The target is a bacterial polymerase nucleotidyl transferase domain-containing protein.

Target sequence: MRKEEVLALLRSRWPELCALGVAELYLFGSLARGEARPRSDVDLLVAFATPPGFEGYWRVKEFLESLLGRPVDLVMKGALKPWAVSEVLGEAVRVA

Starting antibody Fv, numbered sequentially along each chain: VH: EVTLKESGPALVKPTQTLTLTCTFSGFTADDSDVPPGWIRQPPGKALEWLANISWKAWKDYNPSLKNRLTISKDTSKNQVVLTMTNMDPVDTATYYCARIKFVYIDVWGQGTMVTVSS VL: DIQMTQSPSSLSASVGDRVTITCLASEDIMFPLAWYQQKPGKAPKLLIYAFGNKPSGVPSRFSGSGSGTDYTLTISSLQPEDFATYYCQQPRYDPITFGGGTKVEIK

The predicted pose of the binder on its target:
């Protein structure tokens, strides 16, 4: 699945992601760089409007995996170490 | 497919400086976000994180050991190097090269045992 | 530094038993922690990460849960290959820290 296809799907379902508590969503990693392989996971960086707990996190992860038909590495923006932040955000593409 | 291999001395005398090299291979575009870091485990004890370095050479050290540690990388050789000064018998441990993906360790080297004794 | 207290430090169990290992953080770490499995003479292996995710190849009998300061690893039906030492790791605060380990032994 290409970067443009992933972004289009995510953007088309943005209201549903907001209803699940998502405030910010970014595509990053090999797919965002245009370097993804056919079996690459989709790397997504998320910020929630309020802390999601286990259930809130898994609802979004399962929704995204179902939508994209592929495994998703769903990383919380607040969990990034300082040494990774600028590298990840520098390549990230904001979904909405 | 990703491999990490530690190399360095098995024996070090107290007060000496330890230098460990991690040679890594098999990284793909999916793996390019993070170079390997270092973790140690004294015999029969918990794992202890030591240091990481980013591809842009941002360095992060365990604060309790910061004054003794130096991490560097040589991307052309696929190597990450750790130096630890003023070794003491309590530093006897297995030293692991490890890839920390975001906040968890997804690939470990085999480890190299370093003994510090007279 | 965040102290990670694992309990029990060791346990004996039979094949087929349900096993629960607890990891208690000294402060609210706000994110689920990682769990590692280590067999004697081997490097640790990632078993559970962020919010109970499992790497490819980790059996479904392993699950992680918890919140705040209290976290658990559950093995729903212990298998012979599961006899190992298990470590938790908090990822939220620097330095990252590990629990003292729980050794799971054959009864």
């Amino acid at each position: 699945m290409r970067k443009e296809e992933v972004l289009a799907l995510l953007r088309s379902r943005w209201p549903e992601l907001c209803a699940l508590g998502v405030a910010e969503l970014y595509l990053f990693g090999s797919l965002a760089r245009g370097e993804a392989r056919p079996r690459s996971d989709v790397d997504l960086l998320v910020a929630f409007a309020t802390p999601p707990g286990f259930e809130g996190y898994w609802r979004v992860k399962e929704f995204l995996e179902s939508l994209l038909g592929r495994p998703v590495d769903l990383v919380m923006k607040g969990a990034l170490k300082p040494w990774a932040v600028s590298e990840v955000l520098g390549e990230a593409v904001r979904v909405a | 497919e990703v491999t990490l291999k530690e190399s360095g001395p098995a024996l070090v005398k107290p007060t000496q400086t330890l230098t460990l090299t991690c040679t890594f291979s098999g990284f793909t575009a999916d793996d390019s976000d993070v170079p390997p870091g270092w973790i140690r485990q004294p015999p029969g004890k918990a794992l202890e994180w030591l240091a990481n370095i980013s591809w842009k050479a941002w360095k992060d050290y365990n604060p309790s050991l910061k004054n003794r540690l130096t991490i560097s990388k040589d991307t052309s050789k696929n190597q990450v190097v750790l130096t630890m000064t003023n070794m003491d018998p309590v530093d006897t441990a297995t030293y692991y090269c490890a890839r920390i993906k975001f906040v968890y360790i997804d690939v470990w080297g085999q480890g190299t045992m370093v003994t510090v004794s007279s | 530094d965040i102290q990670m207290t694992q309990s029990p430090s060791s346990l004996s169990a039979s094949v087929g038993d349900r096993v629960t290992i607890t990891c208690l953080a000294s402060e609210d770490i706000m994110f689920p922690l990682a769990w590692y499995q280590q067999k004697p003479g081997k490097a640790p292996k990632l078993l559970i990460y962020a919010f109970g995710n499992k790497p490819s190849g980790v059996p479904s009998r392993f699950s992680g849960s918890g919140s705040g300061t209290d976290y658990t690893l559950t093995i729903s039906s212990l298998q012979p290959e599961d006899f190992a030492t298990y470590y938790c790791q908090q990822p939220r605060y620097d330095p990252i820290t590990f629990g003292g380990g729980t050794k799971v032994e054959i009864k």

Every structure described here, and every rise, fall or lack of change in binding, is computed rather than measured.

## Design 1

Heavy-chain D33W and V34W replace an aspartate near the like-charged target E91 and a valine resting on target W83. Should this design bind worse than the starting antibody, our first incumbent?

Yes, it is predicted to bind worse. No reliable pose emerges. Two tryptophans may overcrowd CDR-H1, though neither can be blamed individually.

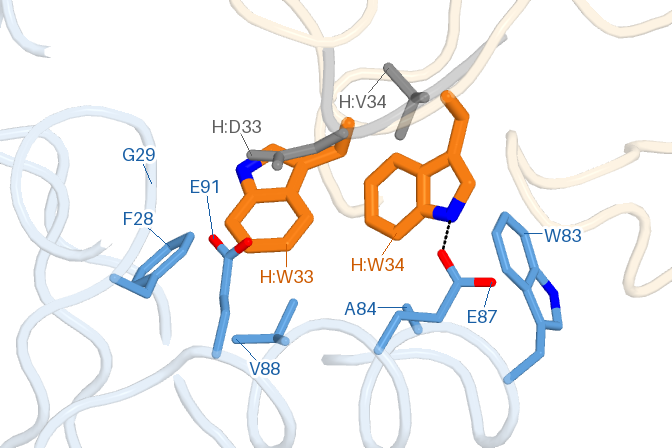
Heavy-chain D33W and V34W near target W83 and E91, with old side chains gray, new ones orange and target residues blue. Only one of the repeated predictions is pictured each time, with dashes for its possible hydrogen bonds; the text goes by what most predictions agree on, which may be fewer bonds.

## Design 2

Heavy-chain S54, in CDR-H2, lies against target W83 and E87 and hydrogen-bonds to the latter. Does binding rise after S54V?

No, predicted binding falls. The pose is uncertain, but valine has no hydroxyl to offer the glutamate, which may explain the loss.

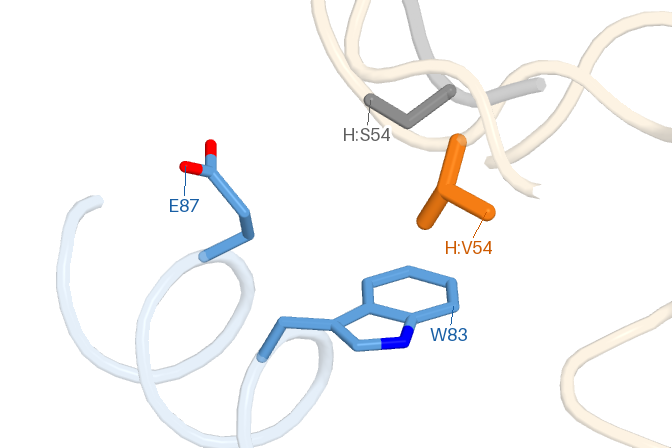
Heavy-chain S54V beside target W83 and E87.

## Design 3

Light-chain N53, in CDR-L2, hydrogen-bonds to target Y57 and K61 and leans on W58 and K61. Does the N53L design bind more tightly or more loosely than the incumbent?

More loosely, by prediction, and without a dependable pose. Leucine is similar in size but cannot form those hydrogen bonds, suggesting that this target helix prefers a polar partner here.

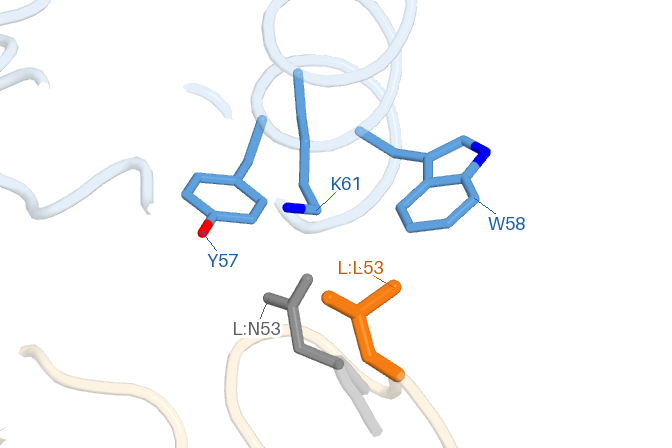
Light-chain N53L with target Y57, W58 and K61.

## Design 4

Heavy-chain D33K reverses the negative charge that sits near target E91. How would you characterise the outcome?

Predicted binding improves, and this design becomes the incumbent. The lysine forms a salt bridge with target E35. Elsewhere, heavy-chain D60 gains a salt bridge to target K81, while heavy-chain W55 loses a backbone hydrogen bond to target E87. Trading repulsion for attraction probably accounts for the benefit.

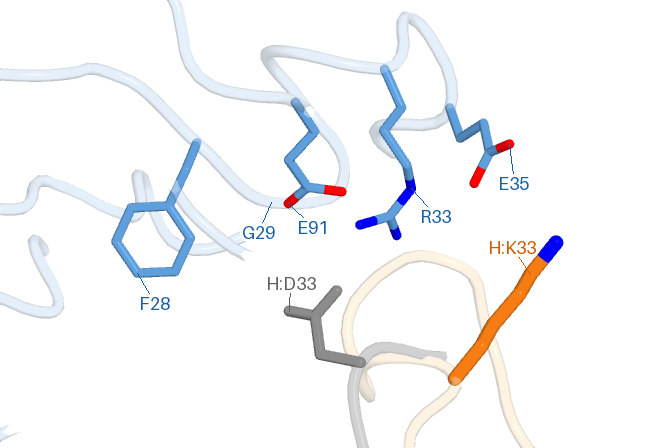
Heavy-chain D33K among target R33, E35 and E91.

## Design 5

Heavy-chain T28 only grazes target R37, while heavy-chain S54 touches target W83 and hydrogen-bonds to E87. Gain, loss or no change from T28A with S54T?

A predicted loss, with no trustworthy structure to inspect. Threonine keeps a hydroxyl, but its extra methyl may fit poorly. The alanine could also contribute.

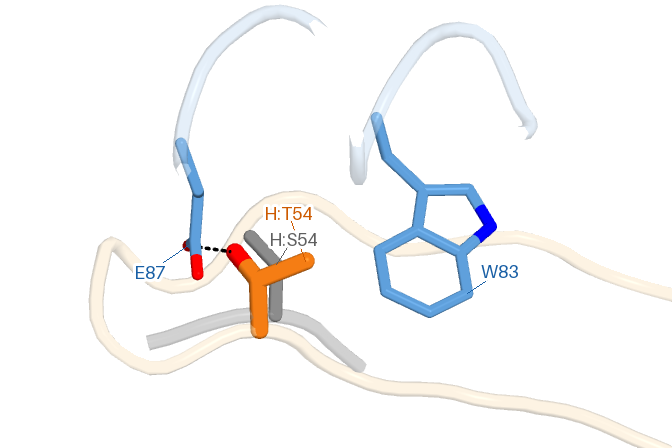
Heavy-chain S54T beside target W83 and E87.

## Design 6

Light-chain F51, in CDR-L2, nestles among target G53, F54, Y57 and M76 and makes a backbone hydrogen bond to W58. Should F51L bind worse than the incumbent?

Yes, it is expected to bind far worse. The complex cannot be placed confidently. Leucine remains hydrophobic, so this aromatic-rich patch seems to need the broad, flat ring as well.

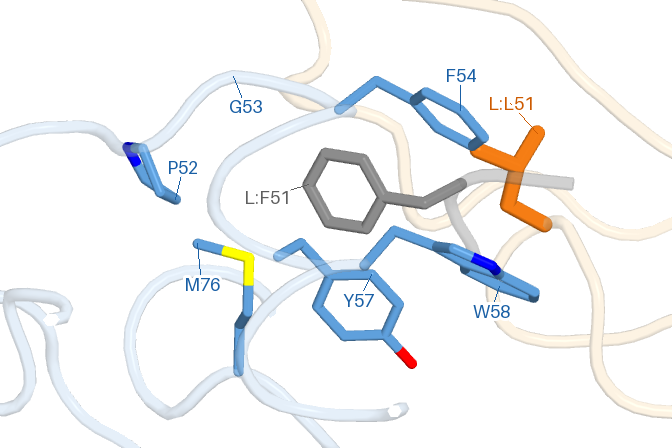
Light-chain F51L among target G53, F54, Y57, W58 and M76.

## Design 7

Heavy-chain D60, in CDR-H2, forms a salt bridge with target K81 and a hydrogen bond with W83. Does binding rise after D60E?

No, computed binding stays about level, and the incumbent stands. Glutamate keeps both interactions and adds packing against target W83, so the extra length appears tolerated without being useful.

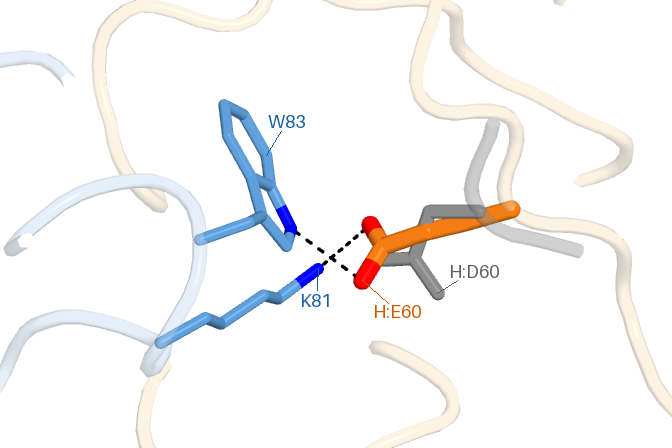
Heavy-chain D60E with target K81 and W83.

## Design 8

Heavy-chain S54M puts a long, nonpolar side chain where serine meets target W83 and hydrogen-bonds to E87. Is binding tighter or looser than the incumbent's?

Looser, according to the prediction. No convincing pose results, but methionine, like valine, adds bulk and gives up the hydroxyl, and either could be costly.

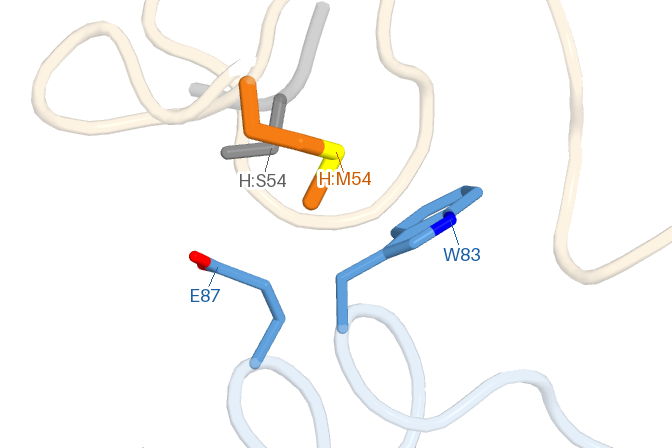
Heavy-chain S54M beside target W83 and E87.

## Design 9

Heavy-chain S54P replaces the same serine, next to target W83 and E87, with proline. How would you describe the effect on binding?

Predicted binding is severely impaired, and the pose is unresolved. Besides removing the hydroxyl, proline restricts the backbone and lacks an amide hydrogen, so it may distort CDR-H2.

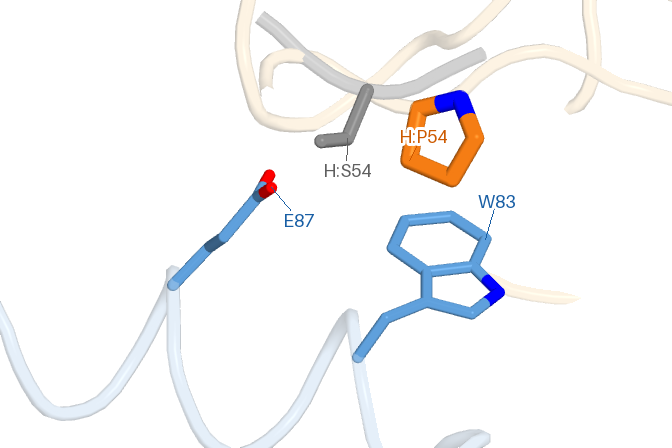
Heavy-chain S54P beside target W83 and E87.

## Design 10

Heavy-chain A29 makes a backbone hydrogen bond to target R33 and touches E35. Light-chain F51 occupies the patch around target F54, Y57 and M76. Gain, loss or no change from A29N with F51W?

A large predicted loss, with no reliable pose. Tryptophan may be too big for the space that phenylalanine fills, but its effect cannot be separated from the asparagine's.

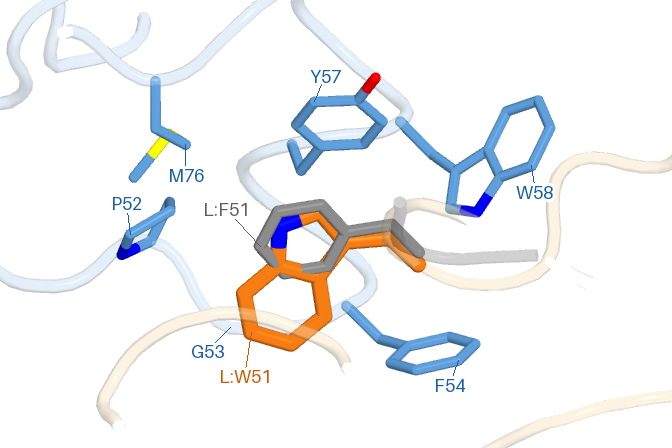
Light-chain F51W among target F54, Y57, W58 and M76.

## Design 11

Light-chain F51A removes the ring that contacts target G53, F54, Y57 and M76. Should we expect worse binding than the incumbent's?

Yes, predicted binding is far worse. The bound arrangement is uncertain. Alanine could in principle keep the backbone hydrogen bond to target W58, so lost side-chain packing is the likelier cause.

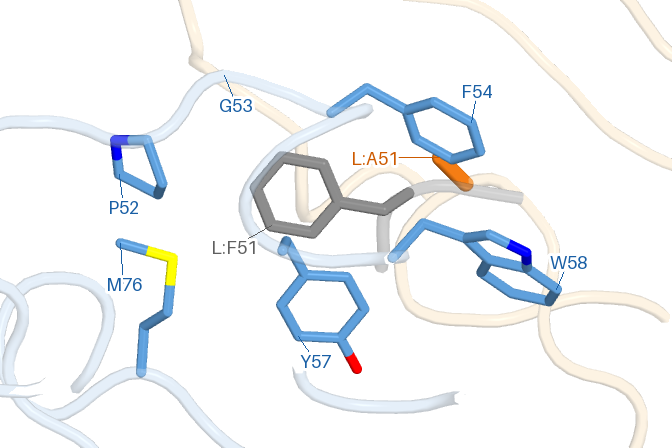
Light-chain F51A among target G53, F54, Y57, W58 and M76.

## Design 12

Light-chain D94, in CDR-L3, forms a salt bridge with target K81. Does binding rise after D94E?

No, it is predicted to fall. Glutamate keeps the bridge and also lies against target K81, while heavy-chain A29 loses its packing with target E35. These contacts do not clearly explain the decline.

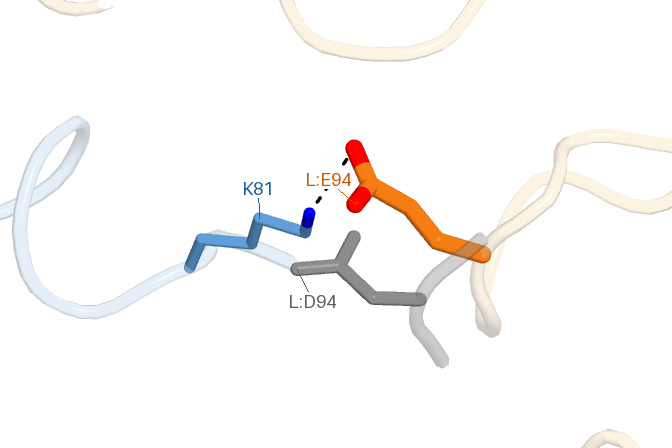
Light-chain D94E with target K81.

## Design 13

Light-chain P32, in CDR-L1, rests against target F54. Does P32E make binding tighter or looser?

Much tighter, by prediction, and the change joins heavy-chain D33K in the incumbent. The glutamate contacts target A79. Neighbouring light-chain F31 leaves target M76, G78 and A79 for G53 and F54, and heavy-chain V34 gains contact with target W83. No new salt bridge appears, so the benefit may come from the loop resettling once proline is gone.

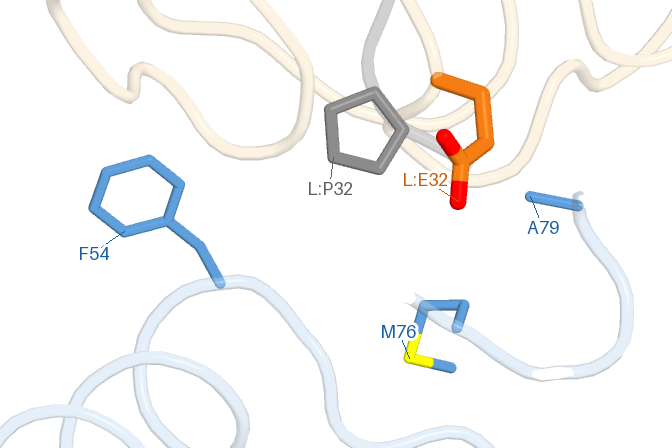
Light-chain P32E near target F54, M76 and A79.

## Design 14

In this incumbent, heavy-chain D60 simply lies against target W83. What outcome would you assign to D60N, which removes its charge?

Predicted binding is essentially unchanged, so aspartate stays. Asparagine keeps the contact, suggesting that the charge is dispensable here. Light-chain P91 and D94 gain contacts with target K81, perhaps offsetting those lost by heavy-chain V34 with target W83 and light-chain M30 with target P51.

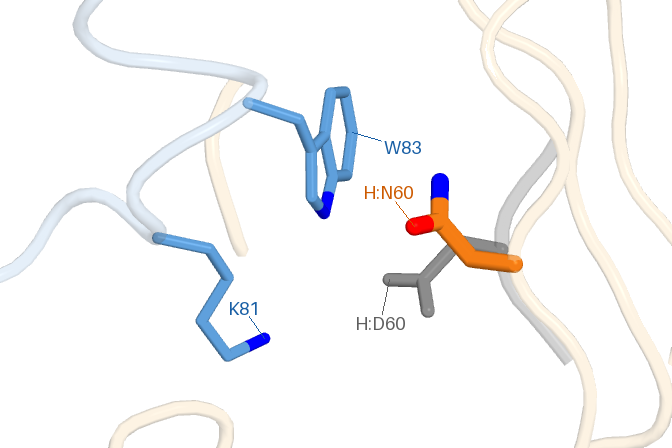
Heavy-chain D60N with target K81 and W83.

## Design 15

Light-chain F51 now touches target F54, Y57 and M76, retaining its backbone hydrogen bond to W58. Gain, loss or no change from F51I?

A large computed loss. Of those partners, isoleucine keeps only F54, and the pose shifts. Light-chain F31 picks up target Y57 and M76, while light-chain N53 loses target W58 and heavy-chain K33 and V34 also shed contacts. A branched aliphatic side chain apparently cannot stand in for the ring.

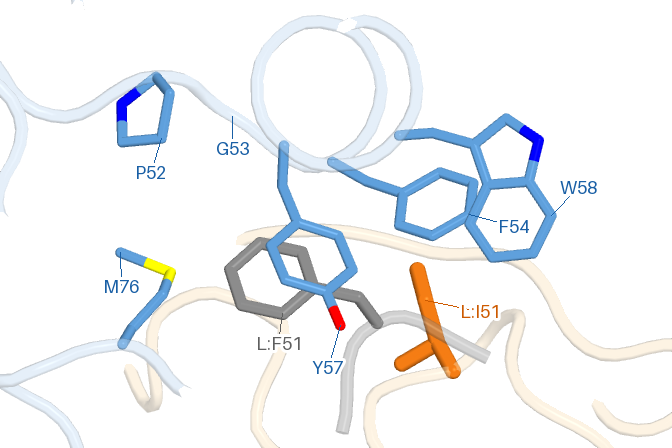
Light-chain F51I among target F54, Y57, W58 and M76.

## Design 16

Heavy-chain W58 leans on target W83, while heavy-chain Y104, in CDR-H3, has no lasting target contact. Should W58Y with Y104R bind worse than the incumbent?

No, it is predicted to bind better, and both changes are carried forward. The new tyrosine still meets target W83, and the arginine forms a salt bridge with target D73. Heavy-chain T28 and light-chain D94 gain packing with target R37 and K81 respectively, while heavy-chain V34 and D60 lose theirs with target W83. The new bridge is a plausible cause, but neither change is tested alone.

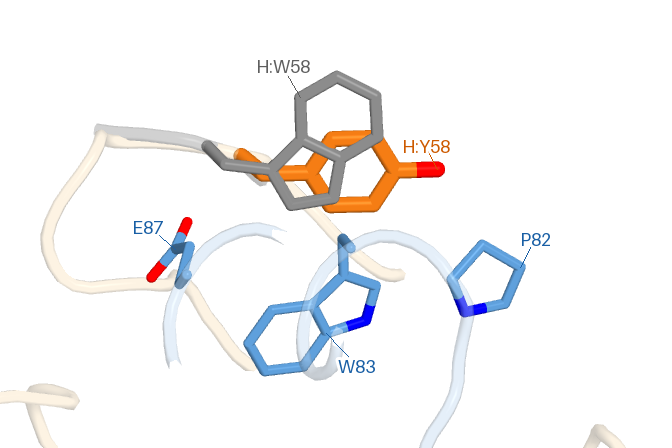
Heavy-chain W58Y near target P82, W83 and E87.

## Design 17

Heavy-chain K56, in CDR-H2, lies alongside target E87. Does binding rise after K56R?

No, predicted binding stays roughly flat, and lysine is retained. Arginine makes the same contact, so either long, positive side chain seems to serve.

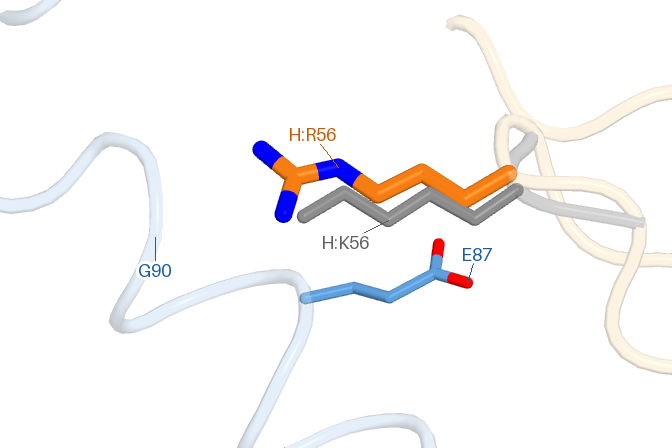
Heavy-chain K56R near target E87 and G90.

## Design 18

Heavy-chain A29 touches target E35 and makes a backbone hydrogen bond to R33, while heavy-chain S54 touches target W83 and hydrogen-bonds to E87. Do A29G and S54M together tighten or loosen binding?

They are predicted to loosen it. Glycine only brushes target S30, R33 and E35, and methionine lies against W83 and E87 without the hydrogen bond. Heavy-chain D30 loses its hydrogen bond to target S40, and heavy-chain T28 and K56 lose packing, although heavy-chain F102 gains target A84. Lost hydrogen bonds probably matter. S54M alone is unfavorable in an earlier background, so glycine's share is unclear.

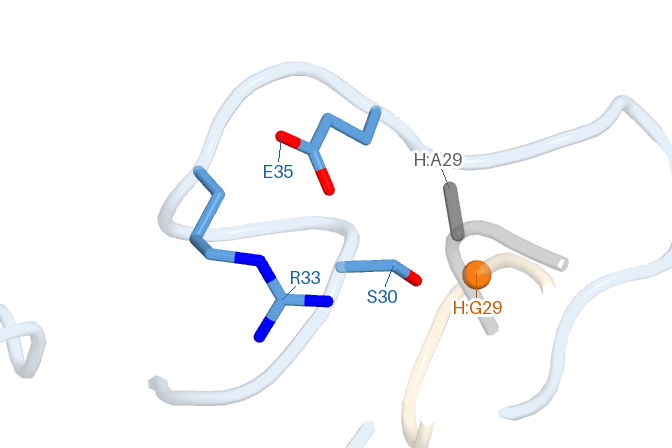
Heavy-chain A29G near target S30, R33 and E35.

## What the predictions favor

Design 16 is the best overall and is predicted to bind far better than the start. It carries heavy-chain D33K, W58Y and Y104R with light-chain P32E, and its interface is modelled with confidence.

Its sequence: VH: EVTLKESGPALVKPTQTLTLTCTFSGFTADDSKVPPGWIRQPPGKALEWLANISWKAYKDYNPSLKNRLTISKDTSKNQVVLTMTNMDPVDTATYYCARIKFVRIDVWGQGTMVTVSS VL: DIQMTQSPSSLSASVGDRVTITCLASEDIMFELAWYQQKPGKAPKLLIYAFGNKPSGVPSRFSGSGSGTDYTLTISSLQPEDFATYYCQQPRYDPITFGGGTKVEIK

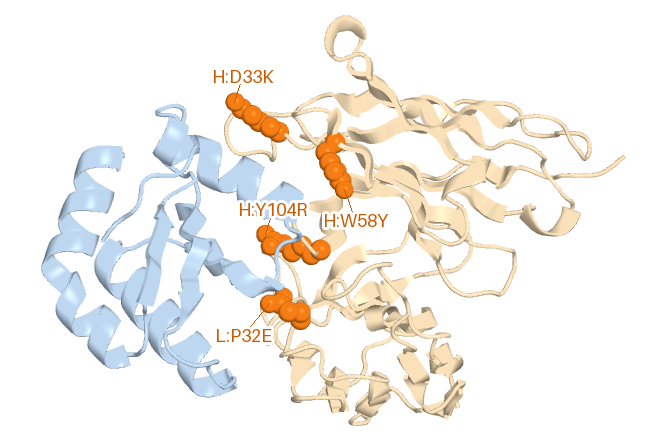
The whole final complex, with the target pale blue, the binder pale orange and side chains that differ from the start as orange spheres.

The clearest predicted preference is for phenylalanine at light-chain 51, against target F54, Y57 and M76. Small polar side chains are favored at light-chain 53, where asparagine hydrogen-bonds to target Y57 and K61, and heavy-chain 54, where serine bonds to target E87. Glutamate is strongly favored over proline at light-chain 32.

Around these, the favored design sets aromatic heavy-chain Y58 against target W83, heavy-chain R104 against target D73, and the short acid of light-chain D94 against target K81. Heavy-chain A29 and D30 hold target S30, R33, R37 and S40. Lysine outperforms aspartate at heavy-chain 33, although in the final model it sits near the like-charged target R33 without its earlier salt bridge. Heavy-chain 56 and 60 accept conservative changes.

The predictions argue against replacing light-chain F51, enlarging or stiffening heavy-chain S54, making light-chain N53 hydrophobic, lengthening light-chain D94, or placing tryptophans at both heavy-chain 33 and 34.